# Redesigning a three-helix minibinder against an Mga-type helix-turn-helix protein, swap by swap

The target is the Mga helix-turn-helix domain-containing protein from Enterococcaceae.

Target sequence: MVVNSFDLYLANRLQEKGQTTLDALALKTKKSVATIRRSIQTLNQYFKPSKQFVITEAKIISNMRYRDLITMIQNLNLTDFSTTATERLNYLVCLCVLQQTVNLSQMYDELAVSQSTKKKDRGTFLTILAQKKLTLTSLPGKGVTITGNEWALRTWACEYLMEIIEIDE

Starting binder: MTKEERKELFREAKMKIFELGSKTKSKKAKKEALKYLIIIHHIVANSKNFNKERVKEILEIAKESIKKS

Modelled complex:
Amino acid sequence: MVVNSFDLYLANRLQEKGQTTLDALALKTKKSVATIRRSIQTLNQYFKPSKQFVITEAKIISNMRYRDLITMIQNLNLTDFSTTATERLNYLVCLCVLQQTVNLSQMYDELAVSQSTKKKDRGTFLTILAQKKLTLTSLPGKGVTITGNEWALRTWACEYLMEIIEIDE
Amino acid sequence: MTKEERKELFREAKMKIFELGSKTKSKKAKKEALKYLIIIHHIVANSKNFNKERVKEILEIAKESIKKS
Repeated sequence: MVVNSFDLYLANRLQEKGQTTLDALALKTKKSVATIRRSIQTLNQYFKPSKQFVITEAKIISNMRYRDLITMIQNLNLTDFSTTATERLNYLVCLCVLQQTVNLSQMYDELAVSQSTKKKDRGTFLTILAQKKLTLTSLPGKGVTITGNEWALRTWACEYLMEIIEIDE
Repeated sequence: MTKEERKELFREAKMKIFELGSKTKSKKAKKEALKYLIIIHHIVANSKNFNKERVKEILEIAKESIKKS
């Protein structure tokens, strides 16, 4: 139904390997077999049957090419993602740098996030932002912004953009 | 390609996507840029087949998507 960061990682990994076992993936990723099965079911919603990942006798077989994965990515909207609080905060930070203020209600609608998650996020965001002497500020009629040291905010956005994901061996 | 060279190429790709989003006035185009920033971590950076051509491909895809928005 909705993909998350683990699903995308798994899709890329499987597309490269061609074949592996559920147990090998569970060990490597520190995820349960049930979680991996659910991830594959979610991913397969985005591919025609000839390109879907197939589970047979506890093996996973990839029938897609890298181009197929890229095509899937081109067709994804932000509403197709399930995100973590940290990912949502990083996204908010980048939006604030790019456009100064953010309609937070619209952002959460685009991310298809539950109202209970929206409420929990505020506490989490304030805690993380405070570690860098930043805070969320509501601007009536305009939305929210992140206030505090402007250099800290821009450095955060730059560091997130510059972050390199460690490449697995 | 060395591990350090891969890291620099990936940084450059992310910076170019961010710059494309910063230069446009379209809010939709800015959100497309951020979509590709989120996605590129998990598709390109973790690829064992990482190379300059894959980076160029994702940049062209991002550029076209941002222009359409």

All the structures and binding outcomes below were computed; none was measured in a lab.

## Met15 and Lys35, on helices 1 and 2

The first round made two swaps in the starting design, M15N and K35I. On helix 1, the binder's Met15 lay against the target's Met162. On helix 2, its Lys35 side chain hydrogen-bonded to the backbone of target Leu76 and rested on Leu78. Computed binding went down, and the starting design stayed the reference. No reliable pose came out for the variant, so its new contacts can't be read. A plausible reason is that isoleucine cannot make the hydrogen bond lysine made, though M15N may have contributed.

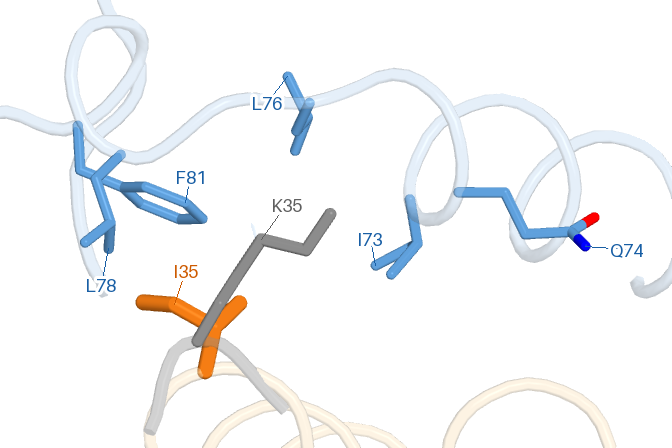
Close-up of K35I laid onto the earlier design's pose, near target Ile73, Gln74, Leu76, Leu78 and Phe81; old side chain gray, new one orange, target residues blue. The close-ups each come from a single predicted structure, whose polar contacts are dashed; a bond that most other predictions lack is treated as absent in the text.

## Position 10, and the Ser5–Tyr9 patch

The next round combined F10Y, H42P and R54K. Phe10 on helix 1 touched the target's Ile164. His42 on helix 2 hydrogen-bonded to Ser5 and sat against Ser5 and Leu8. Arg54 on helix 3 paired with Glu16 and leaned on Tyr66. The modelled interface improved, and this triple variant became the reference. Tyr10 now met Glu163 and Ile165, Pro42 covered Ser5, Leu8 and Tyr9, and Lys54 kept the salt bridge to Glu16. Proline probably suits this patch because it is compact and nonpolar, but the three swaps were not separated.

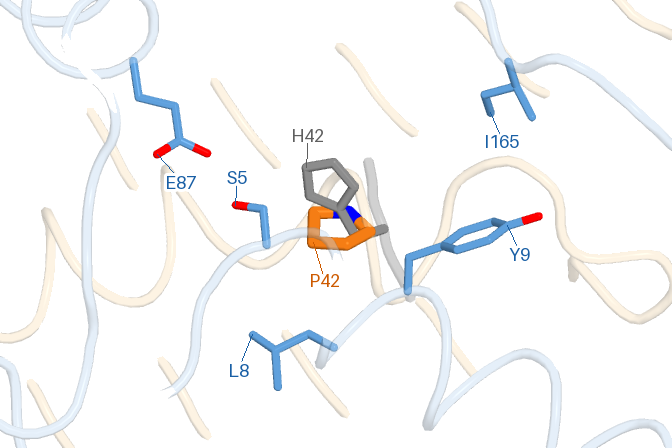
Close-up of H42P with target Ser5, Leu8, Tyr9, Glu87 and Ile165.

Then came H41K and N46T. His41, on helix 2, only grazed the target's Glu163, while Asn46, in the loop after that helix, lay against Tyr9. Computed binding went up by a large margin, and both swaps were carried forward. Lys41 formed a salt bridge with Glu163 and also rested on Ile165; Thr46 kept the Tyr9 contact. Opposite charges meeting at Glu163 is the likeliest gain, with any share from threonine unresolved.

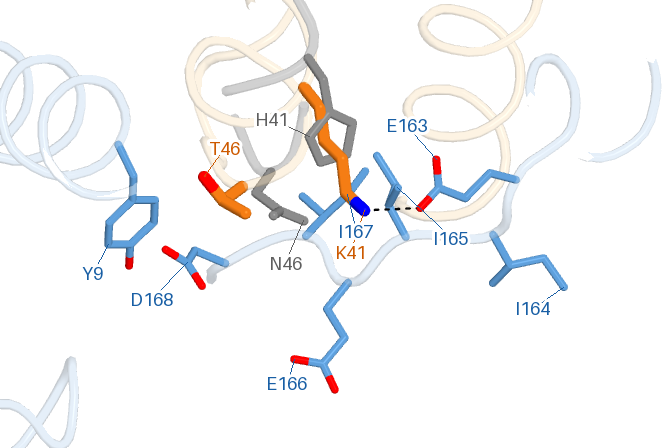
Close-up of N46T and H41K with target Tyr9, Glu163, Ile164, Ile165, Glu166, Ile167 and Asp168.

## Position 10 and its partners

Y10K was paired with S47F. Tyr10 sat on the target's Ile165, and Ser47, in the loop, hydrogen-bonded to Glu16. The modelled interface deteriorated sharply, so the reference held. The prediction gave no trustworthy pose. Phenylalanine cannot replace serine's hydrogen bond to an acidic residue, and lysine lacks tyrosine's aromatic ring; either loss could matter.

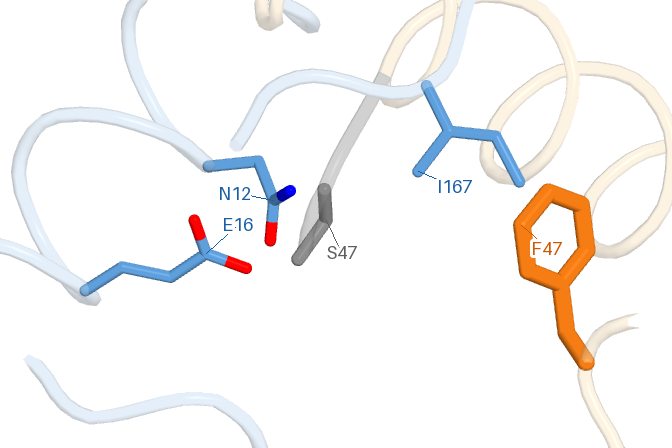
Close-up of S47F laid onto the earlier design's pose, with target Asn12, Glu16 and Ile167.

Position 10 was changed again in Y10H, alongside K27Q and I58M. Besides Tyr10 on Ile165, this touched Lys27 on helix 2, which lay along the target's Gln99, and Ile58 on helix 3, which brushed Tyr66 and Ile70. Computed binding went down a long way, and the reference was kept. Again there was no dependable pose to inspect. Histidine is smaller and more polar than tyrosine, which may suit Ile165 less well, but the other two swaps cloud the picture.

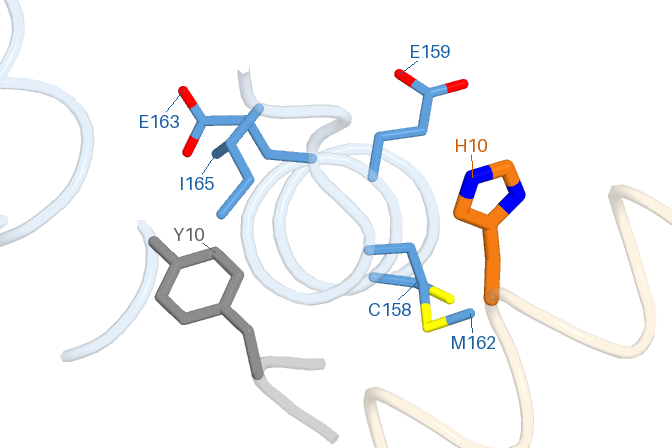
Close-up of Y10H laid onto the earlier design's pose, with target Cys158, Glu159, Met162, Glu163 and Ile165.

A third variant joined Y10R to K54G and E64I. Tyr10 was still against Ile165. Lys54 touched the target's Tyr66 and made a backbone hydrogen bond to it, and Glu64, also on helix 3, hydrogen-bonded to Gln74. The modelled interface deteriorated badly, leaving the reference unchanged. With no confident placement, the contacts don't say which swap did the harm. Glycine and isoleucine both removed polar or charged side chains, and arginine removed an aromatic one.

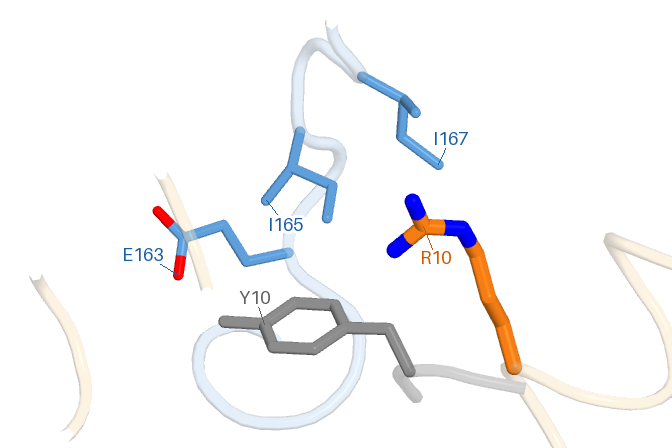
Close-up of Y10R laid onto the earlier design's pose, with target Glu163, Ile165 and Ile167.

## Along helix 2

G21L, P42Q and I43Y were tried together. Gly21, at the end of helix 1, just grazed the target's Leu98. Pro42 covered Ser5, Leu8 and Tyr9. Ile43 reached Leu8, Asn12, Leu69 and Ile73, with a backbone hydrogen bond to Asn12. Computed binding fell steeply, and none of the three was kept. Leu21 did gain contact with Leu98, but Gln42 held only Ser5, and Tyr43 met Asn12 and Tyr66 instead of the leucines and isoleucine. Loss of nonpolar contact at 42 and 43 is the likely cause.

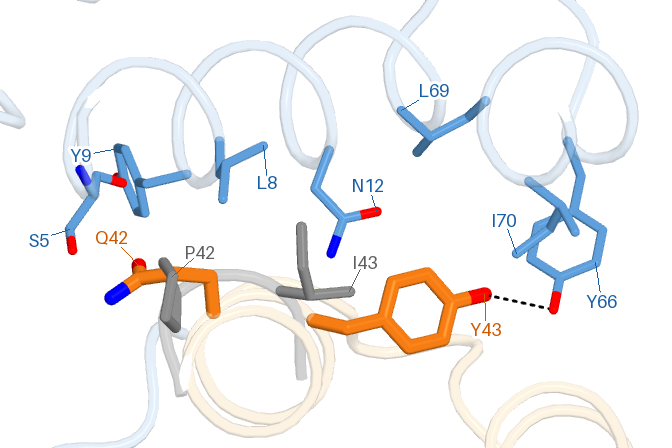
Close-up of I43Y and P42Q with target Ser5, Leu8, Tyr9, Asn12, Tyr66, Leu69 and Ile70.

The following round held K31A and S65E. Lys31 on helix 2 formed a salt bridge with the target's Glu110, and Ser65 near the end of helix 3 made slight contact with Gln74. The modelled interface became far worse, and the reference stood. Ala31 touched Leu78, Glu65 did no more than serine had, and Lys27 and Lys30 moved towards Glu110. Losing the charge pair at Glu110 probably hurt, though S65E came along with it.

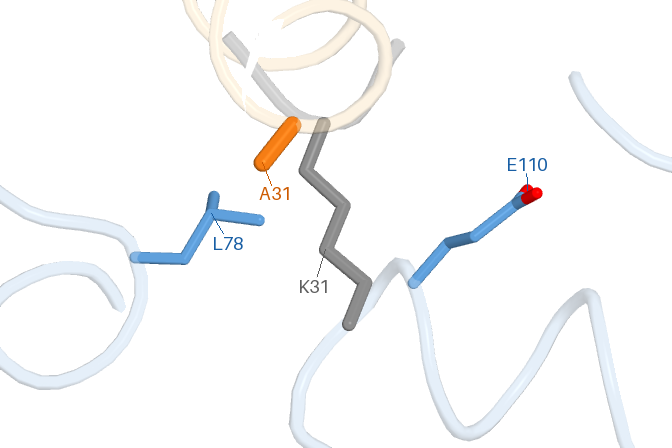
Close-up of K31A, the old binder laid onto the new pose, with target Leu78 and Glu110.

Y36W and I39L came next, both on helix 2. Tyr36 lay on the target's Ile73, and Ile39 touched Leu8, Ile73 and Phe81. The modelled interface improved, and the pair entered the reference. Trp36 reached Ile70, Ile73 and Gln74, and Leu39 added Leu76 and Leu78 to its earlier partners. Larger nonpolar coverage is the natural reading, with credit shared between the two.

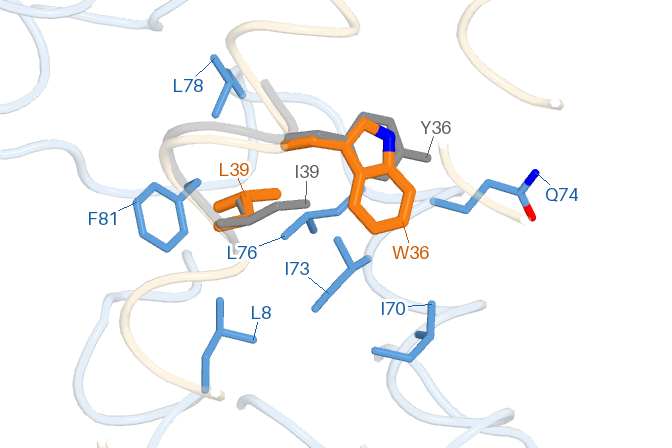
Close-up of I39L and Y36W with target Leu8, Ile70, Ile73, Gln74, Leu76, Leu78 and Phe81.

## Polar anchors on helices 1 and 2

R11E, K35N and A45G were combined. Arg11's side chain hydrogen-bonded to the backbone of the target's Met162, and Lys35's did the same with Ile73, Gln74 and Leu76. Ala45, late in helix 2, made a backbone-to-backbone hydrogen bond with Asp168. Computed binding dropped heavily, and the reference was untouched. Glu11 only grazed its neighbors, Asn35 bonded to Tyr91 instead, and Gly45 lost its hydrogen bond. The shared loss of polar anchoring fits the result; no single swap can be blamed.

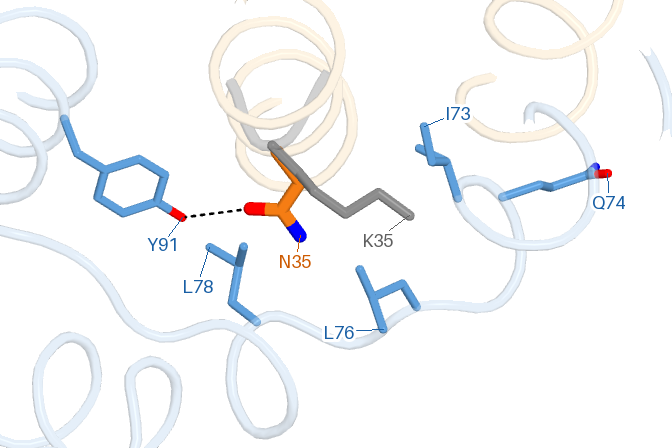
Close-up of K35N with target Ile73, Gln74, Leu76, Leu78 and Tyr91.

K14G was then tested with a second K31A. Lys14 on helix 1 hydrogen-bonded through its side chain to the backbone of the target's Tyr160 and Leu161, and Lys31 still paired with Glu110. Computed binding went down, so both lysines stayed in the reference. Gly14 had no steady contact, and Ala31 merely skimmed Tyr91 and Glu110. Two polar interactions had gone, which is probably the reason.

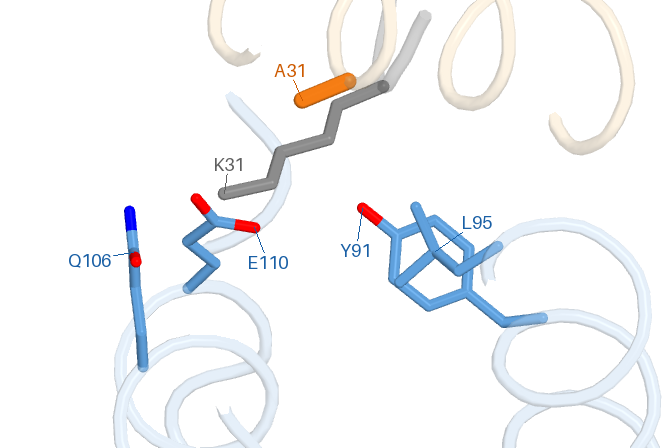
Close-up of K31A with target Tyr91, Leu95, Gln106 and Glu110.

K7R, K14M and S65Q followed. Lys7, on helix 1, touched the target's Ile164 and Ile167; Lys14 held the backbone of Tyr160 and Leu161; Ser65 met Gln74. The modelled interface deteriorated, and the reference carried on. Arg7 gained a salt bridge with Glu166, and Gln65 kept its contact, but Met14 retained only the nonpolar touch on Leu161. Methionine's inability to hydrogen-bond as lysine did is the best guess.

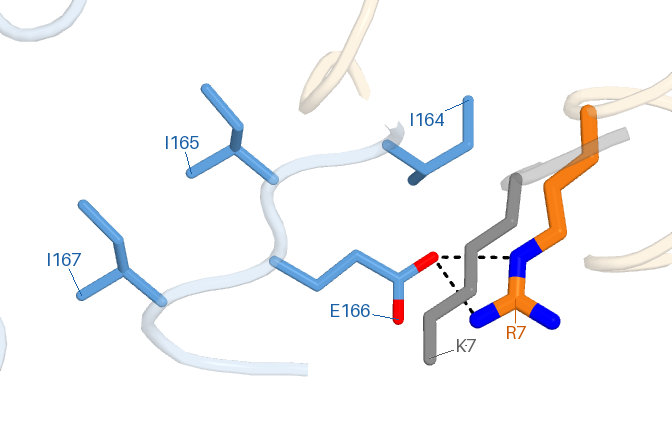
Close-up of K7R with target Ile164, Ile165, Glu166 and Ile167.

Y10L, K48L and I58V made up the next variant. Tyr10 sat on the target's Ile165, Lys48 in the loop lay against Glu169, and Ile58 touched Ile70. Computed binding went down severely, and the reference remained. The whole binder shifted in its pose: Leu10 met Ile164, Leu48 moved to Glu16, and Val58 turned to Tyr66. Leucine is nonpolar yet lacks tyrosine's ring and hydroxyl, which may be why it was a poor substitute, but the shift blurs any assignment.

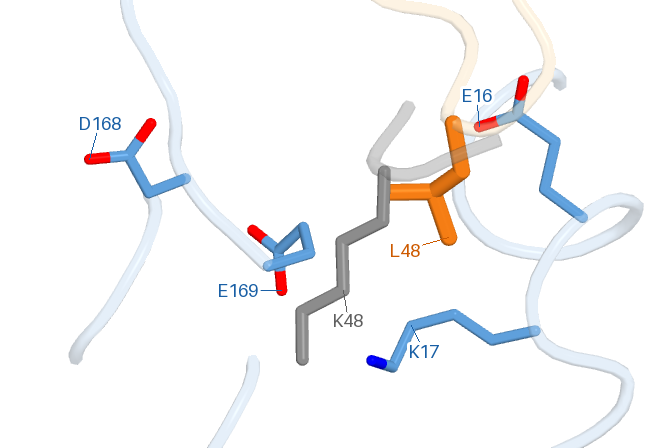
Close-up of K48L with target Glu16, Lys17, Asp168 and Glu169.

## Helix 2 and the loop behind it

E32P and F50E changed two residues at the margin: Glu32 on helix 2 barely reached the target's Gln74, and Phe50 in the loop barely reached Tyr66. The modelled interface nevertheless deteriorated drastically, and the reference was retained. No credible pose was returned. Those faint contacts don't explain the size of the drop; proline often disrupts helices, so damage to the binder's own fold is possible.

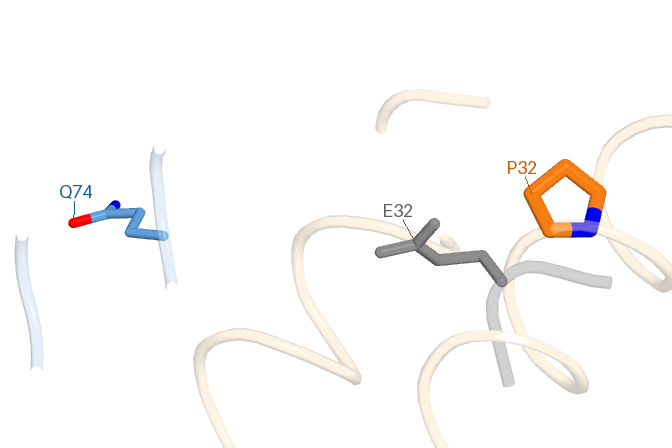
Close-up of E32P with target Gln74.

E32D, L37G and K48Q were next. Glu32 was again marginal, Leu37 on helix 2 lay against the target's Tyr160 and Leu161, and Lys48 touched Glu169. Computed binding fell far, and the reference did not change. Gln48 actually gained hydrogen bonds, to Glu16 and to the backbone of Glu169, while Gly37 was left grazing Tyr160. The lost leucine side chain is the likelier culprit.

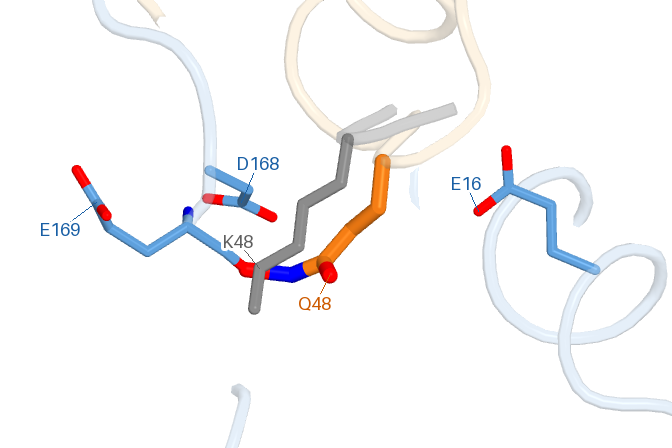
Close-up of K48Q with target Glu16, Asp168 and Glu169.

K35F, W36F and I43A all fell on helix 2. Lys35 held the backbone of the target's Ile73, Gln74 and Leu76, Trp36 covered Ile70, Ile73 and Gln74, and Ile43 touched Leu8, Asn12 and Ile73. The modelled interface deteriorated greatly; the reference stayed put. Phe35 found Leu78 and Phe81 but no hydrogen bond, Phe36 had no lasting contact, and Ala43 kept only its backbone hydrogen bond to Asn12. Smaller side chains at 36 and 43 plausibly left nonpolar surface uncovered.

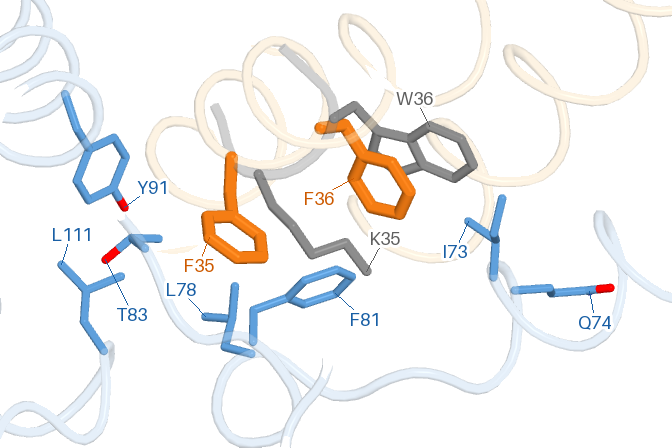
Close-up of K35F and W36F with target Ile73, Gln74, Leu78, Phe81, Thr83, Tyr91 and Leu111.

F18N and P42I were paired. Phe18 on helix 1 sat among the target's Cys94, Leu98 and Leu161, and Pro42 covered Ser5, Leu8 and Tyr9. Computed binding plunged, and the reference survived. Asn18 only skimmed Leu98, and Ile42 kept Leu8 alone. A polar side chain in a greasy pocket is a likely problem, with P42I perhaps adding to it.

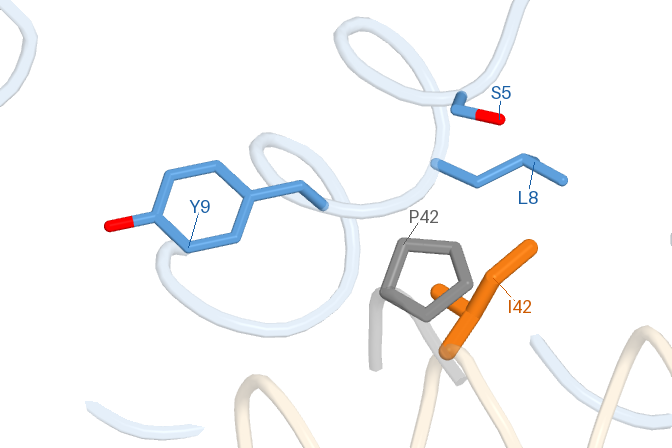
Close-up of P42I with target Ser5, Leu8 and Tyr9.

L34Y, W36T and I38N replaced three more helix 2 residues. Leu34 lay on the target's Tyr91, Cys94, Leu95 and Leu98, Trp36 on Ile70, Ile73 and Gln74, and Ile38 on Phe81, Glu87 and Tyr91. The modelled interface deteriorated profoundly, and the reference was kept. The pose could not be trusted. All three replacements were more polar than leucine or isoleucine, or much smaller than tryptophan, a poor match for a largely nonpolar surface.

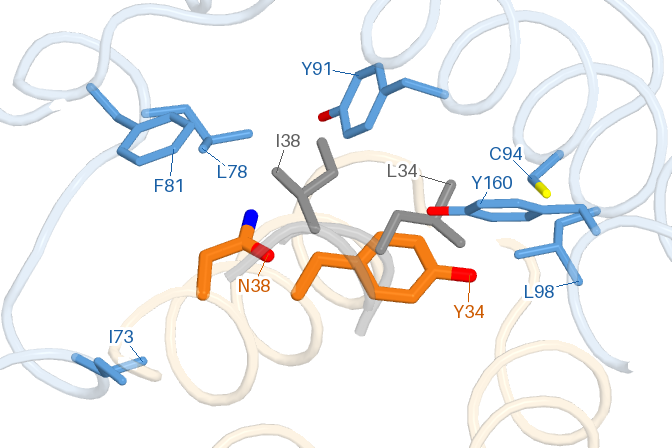
Close-up of I38N and L34Y laid onto the earlier design's pose, with target Ile73, Leu78, Phe81, Tyr91, Cys94, Leu98 and Tyr160.

## The loop near Glu16 and Arg13, and helix 3

K48E, N49K and E57L were made together. Lys48 rested on the target's Glu169, Asn49 scarcely met Glu16, and Glu57 on helix 3 had a salt bridge with Arg67. Computed binding went up, and the triple variant became the reference. Glu48 paired with Arg13, Lys49 hydrogen-bonded to the backbone of Glu16, and Leu57 covered Tyr66 and Arg67 at the cost of its salt bridge. Better charge matching in the loop is a reasonable explanation, though E57L can't be separated from it.

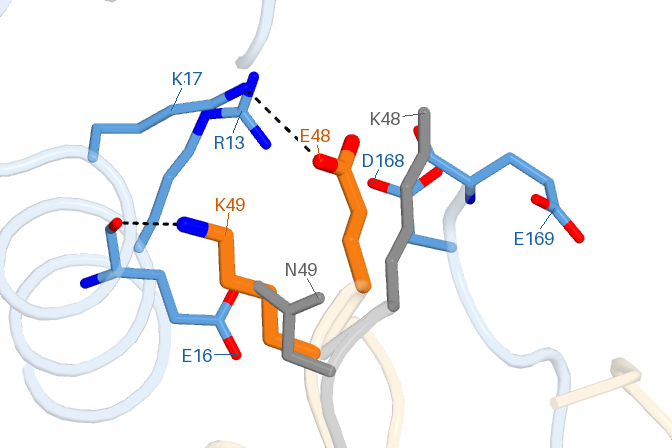
Close-up of K48E and N49K with target Arg13, Glu16, Lys17, Asp168 and Glu169.

That was the last round, and its variant was the overall best, computed to bind far better than the starting design.

Final binder: MTKEERKELYREAKMKIFELGSKTKSKKAKKEALKWLILIKPIVATSEKFNKEKVKLILEIAKESIKKS

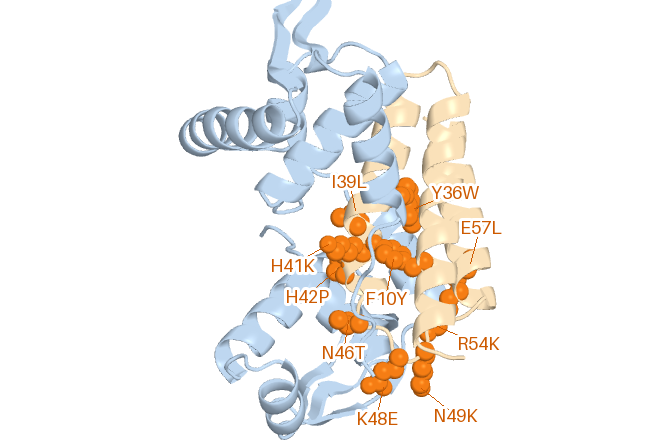
The whole final complex, target pale blue and binder pale orange, with side chains that differ from the start shown as orange spheres.

## What this target wants from a binder

The predictions favor a nonpolar helix 2 face. Leu34, Trp36, Leu37, Ile38, Leu39 and Ile43 cover the target's leucines, isoleucines and aromatics, helped by Phe18 from helix 1. Polar or shrunken replacements there came with losses, always in combination. Pro42 is favored over histidine, glutamine and isoleucine against Ser5, Leu8 and Tyr9, again never tested alone.

Around that face, the predictions favor lysines that can hydrogen-bond or pair with acids. Lys14 and Lys35 hold target backbone, and every replacement tried at either was in a losing variant. Lys31 pairs with Glu110, and both variants with alanine there lost; Lys41 pairs with Glu163. Tyr10 is favored over lysine, arginine, histidine and leucine, though other swaps always came along.

In the loop, Ser47 and Lys49 suit Glu16, and Glu48 suits Arg13. On helix 3, Lys54 also pairs with Glu16, and Leu57 is acceptable beside Tyr66, its own contribution unproven. What to avoid, on these predictions, is trading the lysine anchors for side chains that can't replace their bonds, putting polar groups on the nonpolar face, and placing proline or glycine within the helices without checking the fold; Pro42 is the exception that fared well.